# Reading the Asp14 patch of S100-A8: a nanobody, swap by swap

The residue to watch on this patch of Protein S100-A8 is an aspartate: an acidic side chain on a helix, with greasy and aromatic neighbours. The protein itself is a calcium-binding member of the S100 family. The binder is a nanobody that meets the patch mostly with its CDR3 loop, helped by CDR1 and CDR2.

Everything here, poses and verdicts alike, is computed from modelled interfaces; nothing has been measured.

Target, Protein S100-A8: MLTELEKALNSIIDVYHKYSLIKGNFHAVYRDDLKKLLETECPQYIRKKGADVWFKELDINTDGAVNFQEFLILVIKMGVAAHKKSHEESHKE

Starting nanobody: QVQLQESGGGLVQAGDSLRLSCTTSGSGFIILASGWFRQAPGEEREFGASINSDGNTYYADSVKGRFTISRDNAKNTVYLQMNSLKAEDTAVYYCAAFVRLIGEPHPWRLYWGQGTQVTVSS

The predicted pose of the binder on its target:
């Protein structure tokens, strides 16, 4: 039986696979695939940085594709931003 | 248990066609994507063609326009129609299936077939 956190992780992994399985290397999200991922899965405050900027930032090993570990960097940044927007009452904590 | 079996390889002449088949057997899984890869002697395995569960297909530039991937979901079978074969298409062809196992906590698996030899003579 999966915990709520495990279910959330599996959803994140399923999103990665939706884009990593478009081209034949099943564990890679290429630049054009990342663009589709950003447009479909991400809110405007993430998308506004642009696909080329995100790709350069995420492709840490510079092999021309975003692997799952690198994709999690995007997820972390999305999570931080989303959490901050939920608590955007500047006079509180 | 999930197993992939390729068939349809062989020796042909340049300009000929071949059709490869890959059947995925077993139970308790959903196929998310399938693909064909190839490996020539002394080379690394390279991508040829893929098809995902939405029916999106993608081809390497070296085979685009000559090869066609298709599938029959009722038979869990993926096909590679190879037309206008060239000597440089000579390789072992491997099918791959990326699946989601049913009822497993970490269900993603990549399976490979054992390969089928395609030899194109001039």
């Amino acid at each position: 039986m999966l915990t709520e956190l495990e279910k959330a992780l599996n959803s994140i992994i399923d999103v990665y696979h939706k884009y990593s399985l478009i081209k034949g290397n099943f564990h890679a999200v290429y630049r054009d695939d990342l663009k589709k991922l950003l447009e479909t899965e991400c809110p405007q405050y993430i998308r506004k940085k642009g696909a080329d900027v995100w790709f350069k930032e995420l492709d840490i090993n510079t092999d021309g594709a975003v692997n799952f570990q690198e994709f999690l960097i995007l997820v972390i940044k999305m999570g931080v931003a989303a959490h901050k927007k939920s608590h955007e009452e500047s006079h509180k904590e | 248990q999930v197993q992939l079996q390729e068939s349809g390889g062989g020796l042909v002449q340049a300009g000929d066609s071949l059709r490869l088949s890959c059947t995925t057997s077993g139970s308790g899984f959903i196929i998310l994507a399938s693909g064909w890869f190839r490996q020539a002697p002394g080379e690394e395995r390279e991508f040829g063609a893929s098809i995902n569960s939405d029916g999106n297909t993608y081809y390497a530039d070296s085979v685009k326009g000559r090869f066609t991937i298709s599938r029959d979901n009722a038979k869990n079978t993926v096909y590679l129609q190879m037309n206008s074969l060239k000597a440089e298409d000579t390789a072992v062809y491997y099918c791959a299936a990326f699946v989601r196992l049913i009822g497993e906590p970490h269900p993603w698996r990549l399976y490979w077939g054992q390969g089928t030899q395609v030899t194109v003579s001039s």

Numbering simply counts along each chain as shown, so it won't match the usual antibody schemes. The aspartate is Asp14. In the starting model, binder Arg100 forms a salt bridge with it, while binder Trp108 hydrogen-bonds to it and to target His17. Each variant below is compared with the best design so far.

## The Asp14 helix and the Phe26 loop

The first variant is p.Arg100Tyr + p.Trp108Pro, both in CDR3. Arg100 holds the salt bridge to Asp14. Trp108 lies against Asn10, Ile13, Asp14 and His17, with its hydrogen bonds to the last two. The variant comes out far behind in the prediction, and the starting design stands. The model can't place either new side chain reliably. A likely reason is that tyrosine has no positive charge for Asp14 and proline has no aromatic surface, though the pair can't be split.

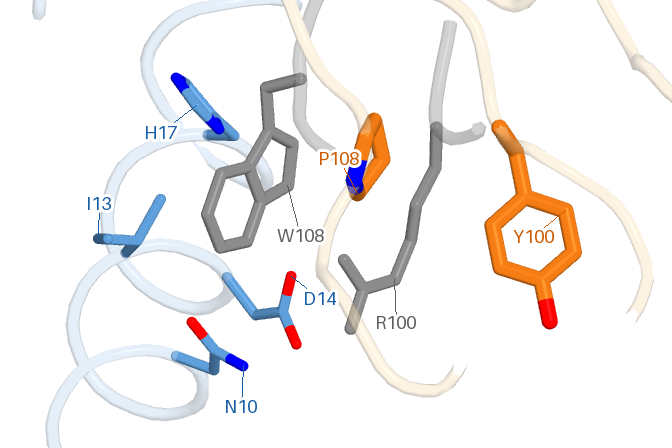
Close-up of p.Arg100Tyr + p.Trp108Pro, old side chains gray, new ones orange, and target residues Asn10, Ile13, Asp14 and His17 blue. These views use one predicted model apiece and draw its polar contacts as dashes; the text follows the consensus of the predictions, so the two can differ.

Next comes p.Gly35Arg + p.Leu110Trp. Gly35, in CDR1, only grazes target Phe26; Leu110, in CDR3, sits against that same ring. Predicted affinity falls, so neither swap is kept. The variant's contacts can't be read with any confidence. Both new side chains are much larger than the old ones, so crowding near Phe26 is a fair guess, but no more than that.

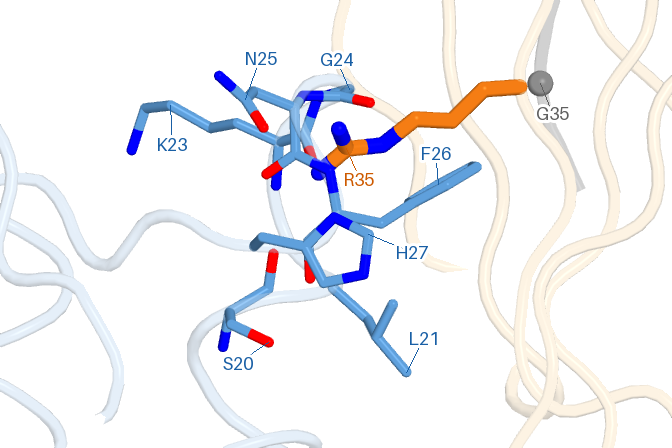
Close-up of p.Gly35Arg, with the variant laid onto the earlier design's pose, near target residues Leu21, Lys23, Gly24 and Phe26.

The next variant, p.Ser34Asn + p.Phe98Leu, stays in the same area. Ser34 (CDR1) lightly touches Phe26, while Phe98 (CDR3) covers His17, Leu21, Phe26 and His27. The pair is predicted to diminish binding, and the starting design remains the reference. With no dependable placement for the new residues, the contacts don't explain the drop.

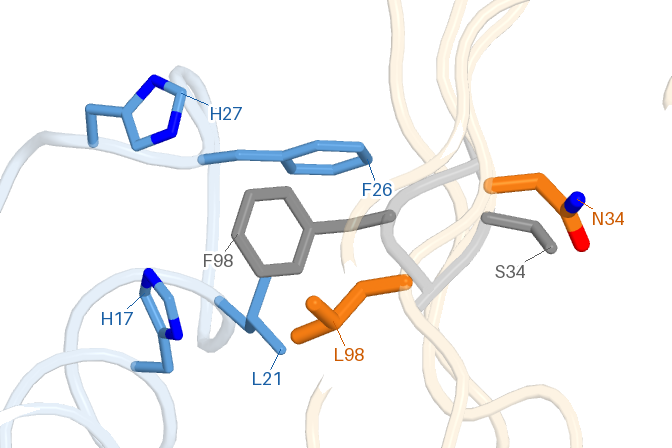
Close-up of p.Phe98Leu + p.Ser34Asn, with target residues His17, Leu21, Phe26 and His27.

Now a single swap, p.Leu110Glu, puts an acid where a greasy CDR3 residue rests on Phe26. It comes out ahead in the prediction and becomes the best design so far. Glu110 still packs against Phe26 and adds a hydrogen bond to target His27. That extra polar partner is the probable reason, and because the swap was made alone, the predicted gain belongs to it.

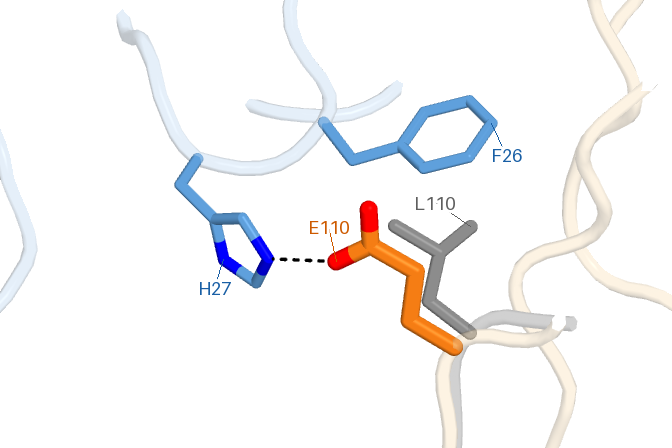
Close-up of p.Leu110Glu, with target residues Phe26 and His27.

## From Lys23 to Leu2

With Glu110 in place, the next variant is p.Tyr58Leu + p.Glu110Val. Tyr58, in CDR2, lies along target Lys23; Glu110 has the contacts just described. Predicted affinity falls a long way, and both swaps are dropped. The whole pose shifts: Leu58 leaves Lys23 for Ile22 and Asp32, and Val110 keeps Phe26 but not the hydrogen bond to His27. Binder Leu32 moves from Leu21 to Asp14 and Lys18, Ala33 picks up Lys18, and Phe47 and Ala96 lose Gly24 and Phe26 respectively. Valine's side chain can't hydrogen-bond, which may contribute, but the shift blurs any single cause.

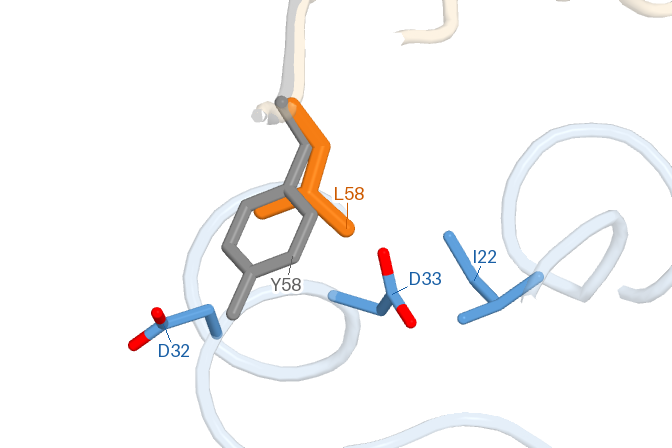
Close-up of p.Tyr58Leu, with the old binder laid onto the new pose, near target residues Ile22, Asp32 and Asp33.

In p.Phe98Asn + p.Pro105Leu, both swaps are in CDR3. Phe98 has its broad contact with His17, Leu21, Phe26 and His27. Pro105 packs on target Leu2, and its backbone hydrogen-bonds to Asn10. This variant comes out behind, so the Glu110 design stays. Leu105 keeps everything Pro105 had, while Asn98 holds only Leu21 and Phe26. A polar side chain in a mostly greasy spot is a plausible cost, though the swaps weren't tested apart.

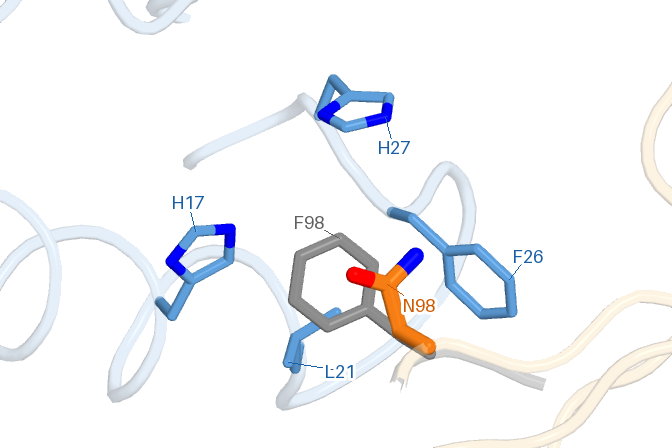
Close-up of p.Phe98Asn, with target residues His17, Leu21, Phe26 and His27.

Position 98 gets another try in p.Gly35Ser + p.Phe98Val, again with Gly35 just brushing Phe26 and Phe98 in its usual place. The prediction barely moves, and the best design so far is unchanged. Ser35 now packs on Phe26, while Val98 touches only Leu21 and Phe26, the same two residues Asn98 kept. Valine is greasy and asparagine isn't, which may be why this pair fares better than the last; the new serine contact could also be compensating.

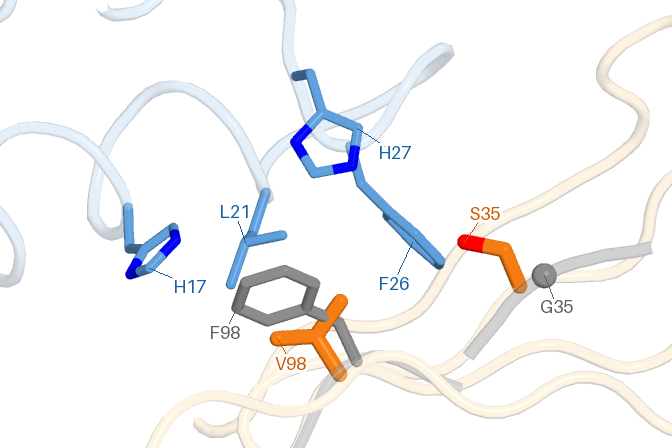
Close-up of p.Phe98Val + p.Gly35Ser, with target residues His17, Leu21, Phe26 and His27.

The swap p.Pro105Trp tests the Leu2 end of the site on its own, replacing a compact residue with a very large one. It is predicted to diminish binding, and Pro105 stays. Yet Trp105 keeps Leu2 and the backbone hydrogen bond to Asn10, and even adds target Met1. The listed contacts don't account for the loss, a reminder that more contact isn't automatically better.

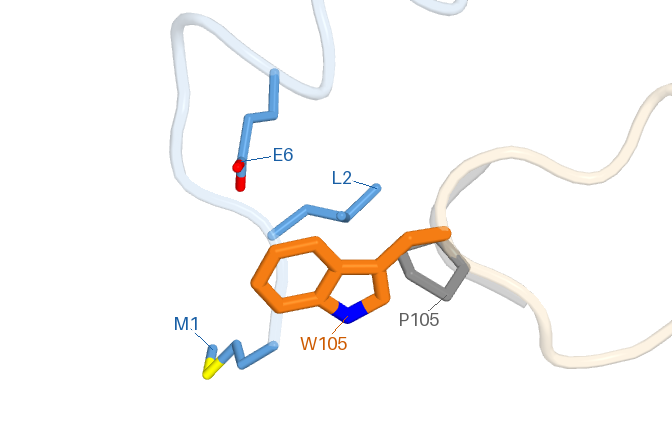
Close-up of p.Pro105Trp, with target residues Met1, Leu2 and Glu6.

## CDR1 and CDR2 over Leu21, and the helix again

The variant p.Ala33Pro + p.Ser50Gly changes two small residues. Ala33 (CDR1) packs on target Leu21; Ser50 (CDR2) skims Ile22, Lys23 and Gly24. Predicted affinity falls, and neither swap carries forward. Pro33 still reaches Leu21 and Gly50 still skims Lys23 and Gly24, but the neighbours rearrange. Leu32 loses Leu21, Phe98 loses His27, and Trp108 trades Asn10 for Leu21, while Phe37 and Phe47 gain Asn25. That reshuffling may be the cost, without saying which swap starts it.

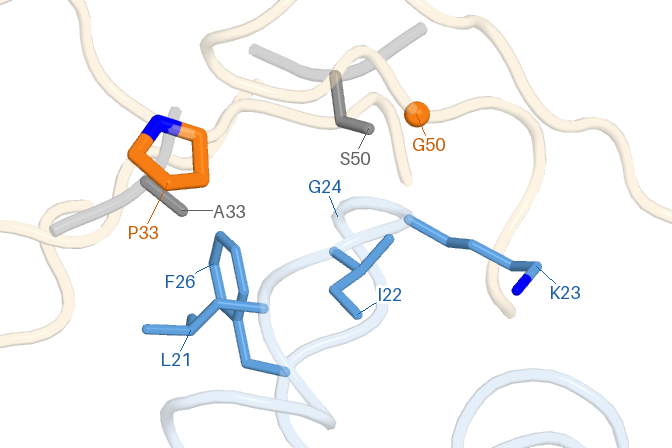
Close-up of p.Ala33Pro + p.Ser50Gly, with target residues Leu21, Ile22, Lys23, Gly24 and Phe26.

Another single swap, p.Asn52Arg, extends a CDR2 residue that only grazes Leu21 and Ile22. The prediction comes out about level, so Asn52 is retained. Arg52 packs on both residues and its side chain hydrogen-bonds to the backbone of target Lys18. One possible reason for the lack of gain is that this places a positive charge near a lysine.

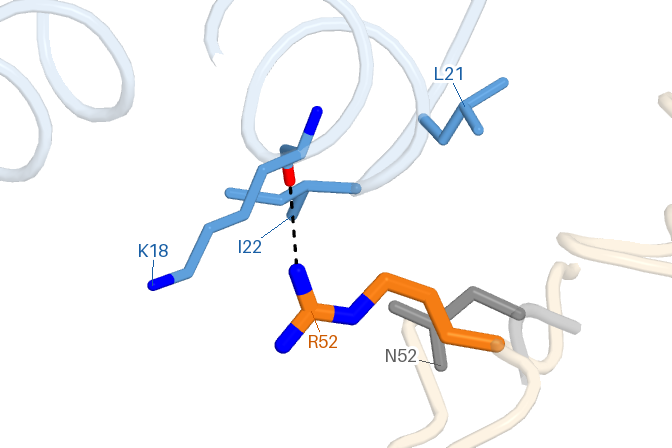
Close-up of p.Asn52Arg, with target residues Lys18, Leu21 and Ile22.

Back in CDR3, p.Trp108Arg swaps the large aromatic on the Asp14 helix for a charged chain. Trp108 touches Asn10, Ile13, Asp14 and His17, with hydrogen bonds to Asp14 and His17. The variant comes out behind in the prediction, and the tryptophan stays. Arg108 does make a salt bridge with Asp14, plus a hydrogen bond to Asn10 and packing on Ile13. But Arg100 loses its own salt bridge and Pro105 its backbone hydrogen bond, while His106 gains Asn10. The new arginine probably duplicates a charge already supplied, at the expense of aromatic surface.

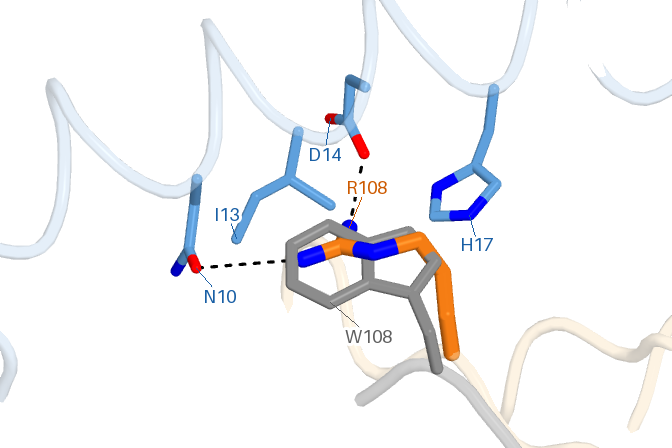
Close-up of p.Trp108Arg, with target residues Asn10, Ile13, Asp14 and His17.

The variant p.Ala33Gly + p.Asn52Asp returns to the two residues near Leu21: Ala33 packs on it, and Asn52 grazes it along with Ile22. Predicted affinity drops sharply, and the Glu110 design still leads. Gly33 scarcely meets Leu21 and Asp52 has no lasting contact. Leu32, Phe47 and Tyr58 also let go of Leu21, Gly24 and Lys23. Glycine has no side chain to cover Leu21, which may be part of it, but the swaps came together.

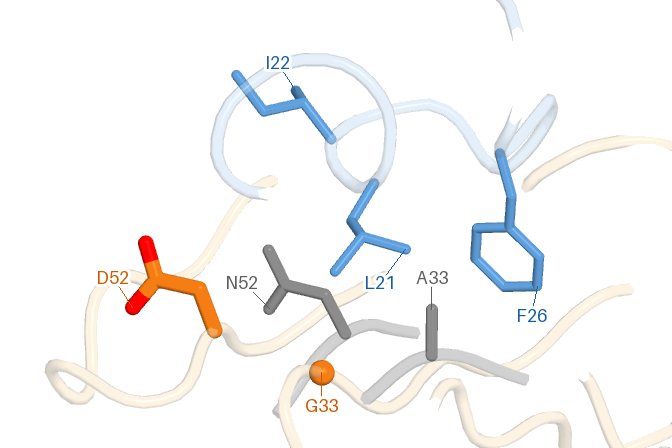
Close-up of p.Ala33Gly + p.Asn52Asp, with target residues Leu21, Ile22 and Phe26.

## Lys23, Phe26 and the helix face

In p.Tyr58Gln + p.Ala96Leu, the CDR2 tyrosine on Lys23 becomes a smaller polar residue, and a CDR3 alanine on Phe26 becomes a larger greasy one. The pair is predicted to boost binding, and both swaps join Glu110 in the best design so far. Gln58 still packs on Lys23 and Leu96 on Phe26. Ser50, Asn52 and Asn56 gain Phe26, Leu21 and Ile22, while Phe98 loses His27 and Glu110 loses Phe26. Leucine's larger greasy surface suits Phe26, a reasonable but unisolated explanation.

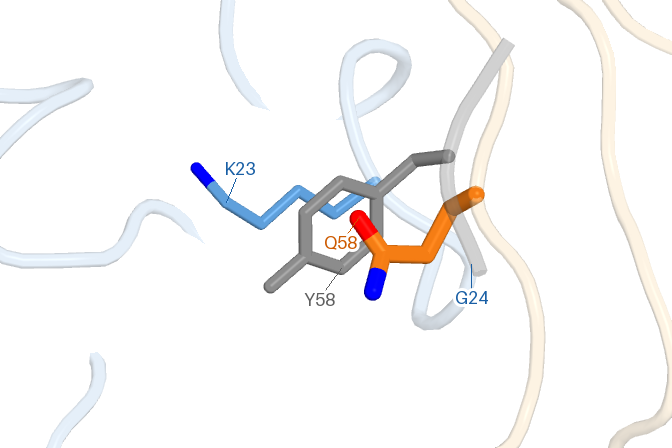
Close-up of p.Tyr58Gln, with target residues Lys23 and Gly24.

The next variant, p.Pro107Leu + p.Trp108Phe, keeps an aromatic at 108. Pro107 just grazes Asn10, and Trp108 has its full set of helix contacts. It comes out far behind in the prediction, so both original residues stay. No trustworthy pose emerges to show why. Phenylalanine is smaller than tryptophan and can't hydrogen-bond through its side chain, which may matter here.

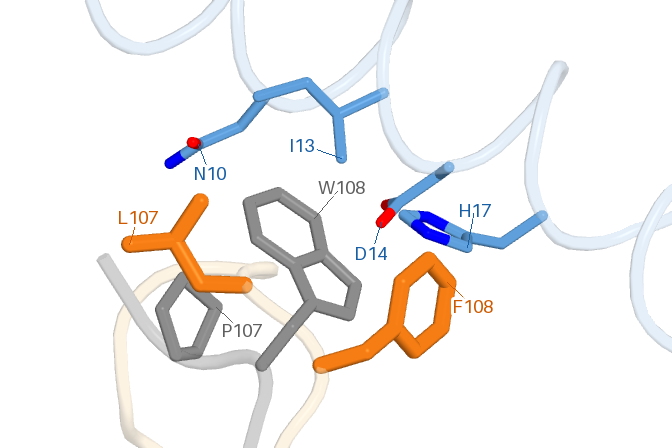
Close-up of p.Trp108Phe + p.Pro107Leu, with target residues Asn10, Ile13, Asp14 and His17.

Tyrosine is both aromatic and polar, and p.Trp108Tyr + p.Glu110Leu tries it while restoring the original leucine at 110. Trp108 has the same helix contacts; Glu110 packs on and hydrogen-bonds to His27. Predicted affinity again falls heavily, and neither swap is kept. The new side chains can't be placed with confidence. Tyrosine is still smaller than tryptophan, and leucine can't replace the glutamate's hydrogen bond; either or both could contribute.

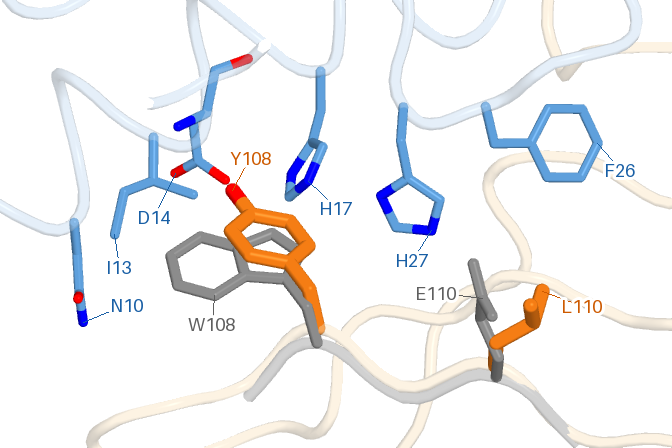
Close-up of p.Trp108Tyr + p.Glu110Leu, with the variant laid onto the earlier design's pose, near target residues Asn10, Asp14, His17, Phe26 and His27.

The variant p.Thr57Ile + p.Gln58Tyr works on CDR2. Thr57 has no lasting contact with the target, and Gln58 packs on Lys23; the second swap restores the starting tyrosine. The variant comes out ahead in the prediction and replaces the best design so far. Ile57 still touches nothing steadily, and Tyr58 packs on Lys23 just as Gln58 did. The contacts therefore don't explain the gain, and it can't be assigned to either swap.

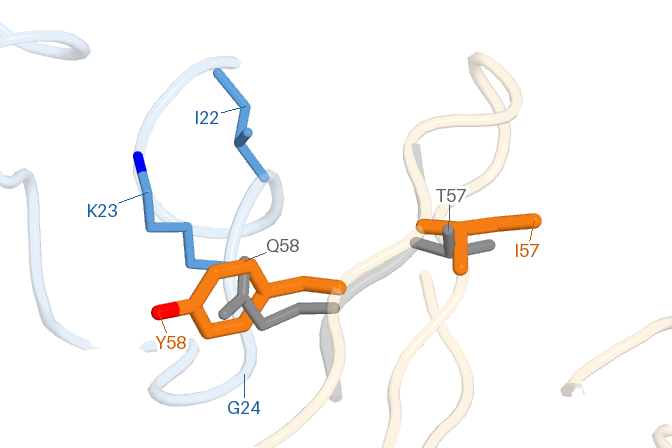
Close-up of p.Gln58Tyr + p.Thr57Ile, with target residues Ile22, Lys23 and Gly24.

## The design that comes out on top

This last variant is the overall best, predicted to bind far more strongly than the start. It differs from the start by p.Thr57Ile, p.Ala96Leu and p.Leu110Glu. In its model, Arg100 keeps the salt bridge to Asp14, and the side chain of Asn52 hydrogen-bonds to the backbone of Leu21.

Final nanobody: QVQLQESGGGLVQAGDSLRLSCTTSGSGFIILASGWFRQAPGEEREFGASINSDGNIYYADSVKGRFTISRDNAKNTVYLQMNSLKAEDTAVYYCLAFVRLIGEPHPWREYWGQGTQVTVSS

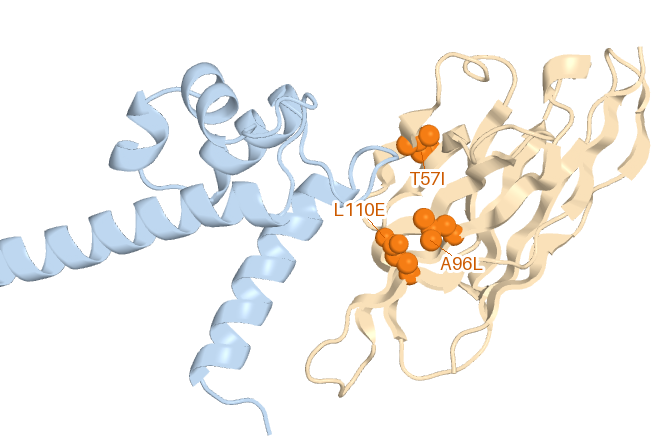
The whole final complex, target pale blue and binder pale orange, with the side chains that differ from the start as orange spheres.

## What this target wants from a binder

The predictions favor a large aromatic with hydrogen-bonding ability against the Asp14 helix. Tryptophan at 108 outranks every variant carrying proline, arginine, phenylalanine or tyrosine there, although only arginine was tried alone. They also favor leaving Asp14 to one positive charge, at Arg100; its only replacement came alongside a change at 108, so its own weight is uncertain.

Beside His27, an acid at 110 is the best-supported swap, since it was tested by itself. Around Phe26 and Leu21, greasy side chains look suitable: leucine at 96, and phenylalanine at 98, where valine held level with help from a partner swap. Asparagine at 98 looks like one to avoid. At 33, small but not bare seems sensible, as the glycine and proline variants both lost ground.

Tyrosine or glutamine at 58 can cover Lys23, while the leucine variant moved away from it. Proline at 105 is worth keeping, even though the contacts don't say why. Finally, be wary of adding bulk or charge just to gain contacts: Trp105 and Arg52 both reached more of the target, and neither improved the prediction.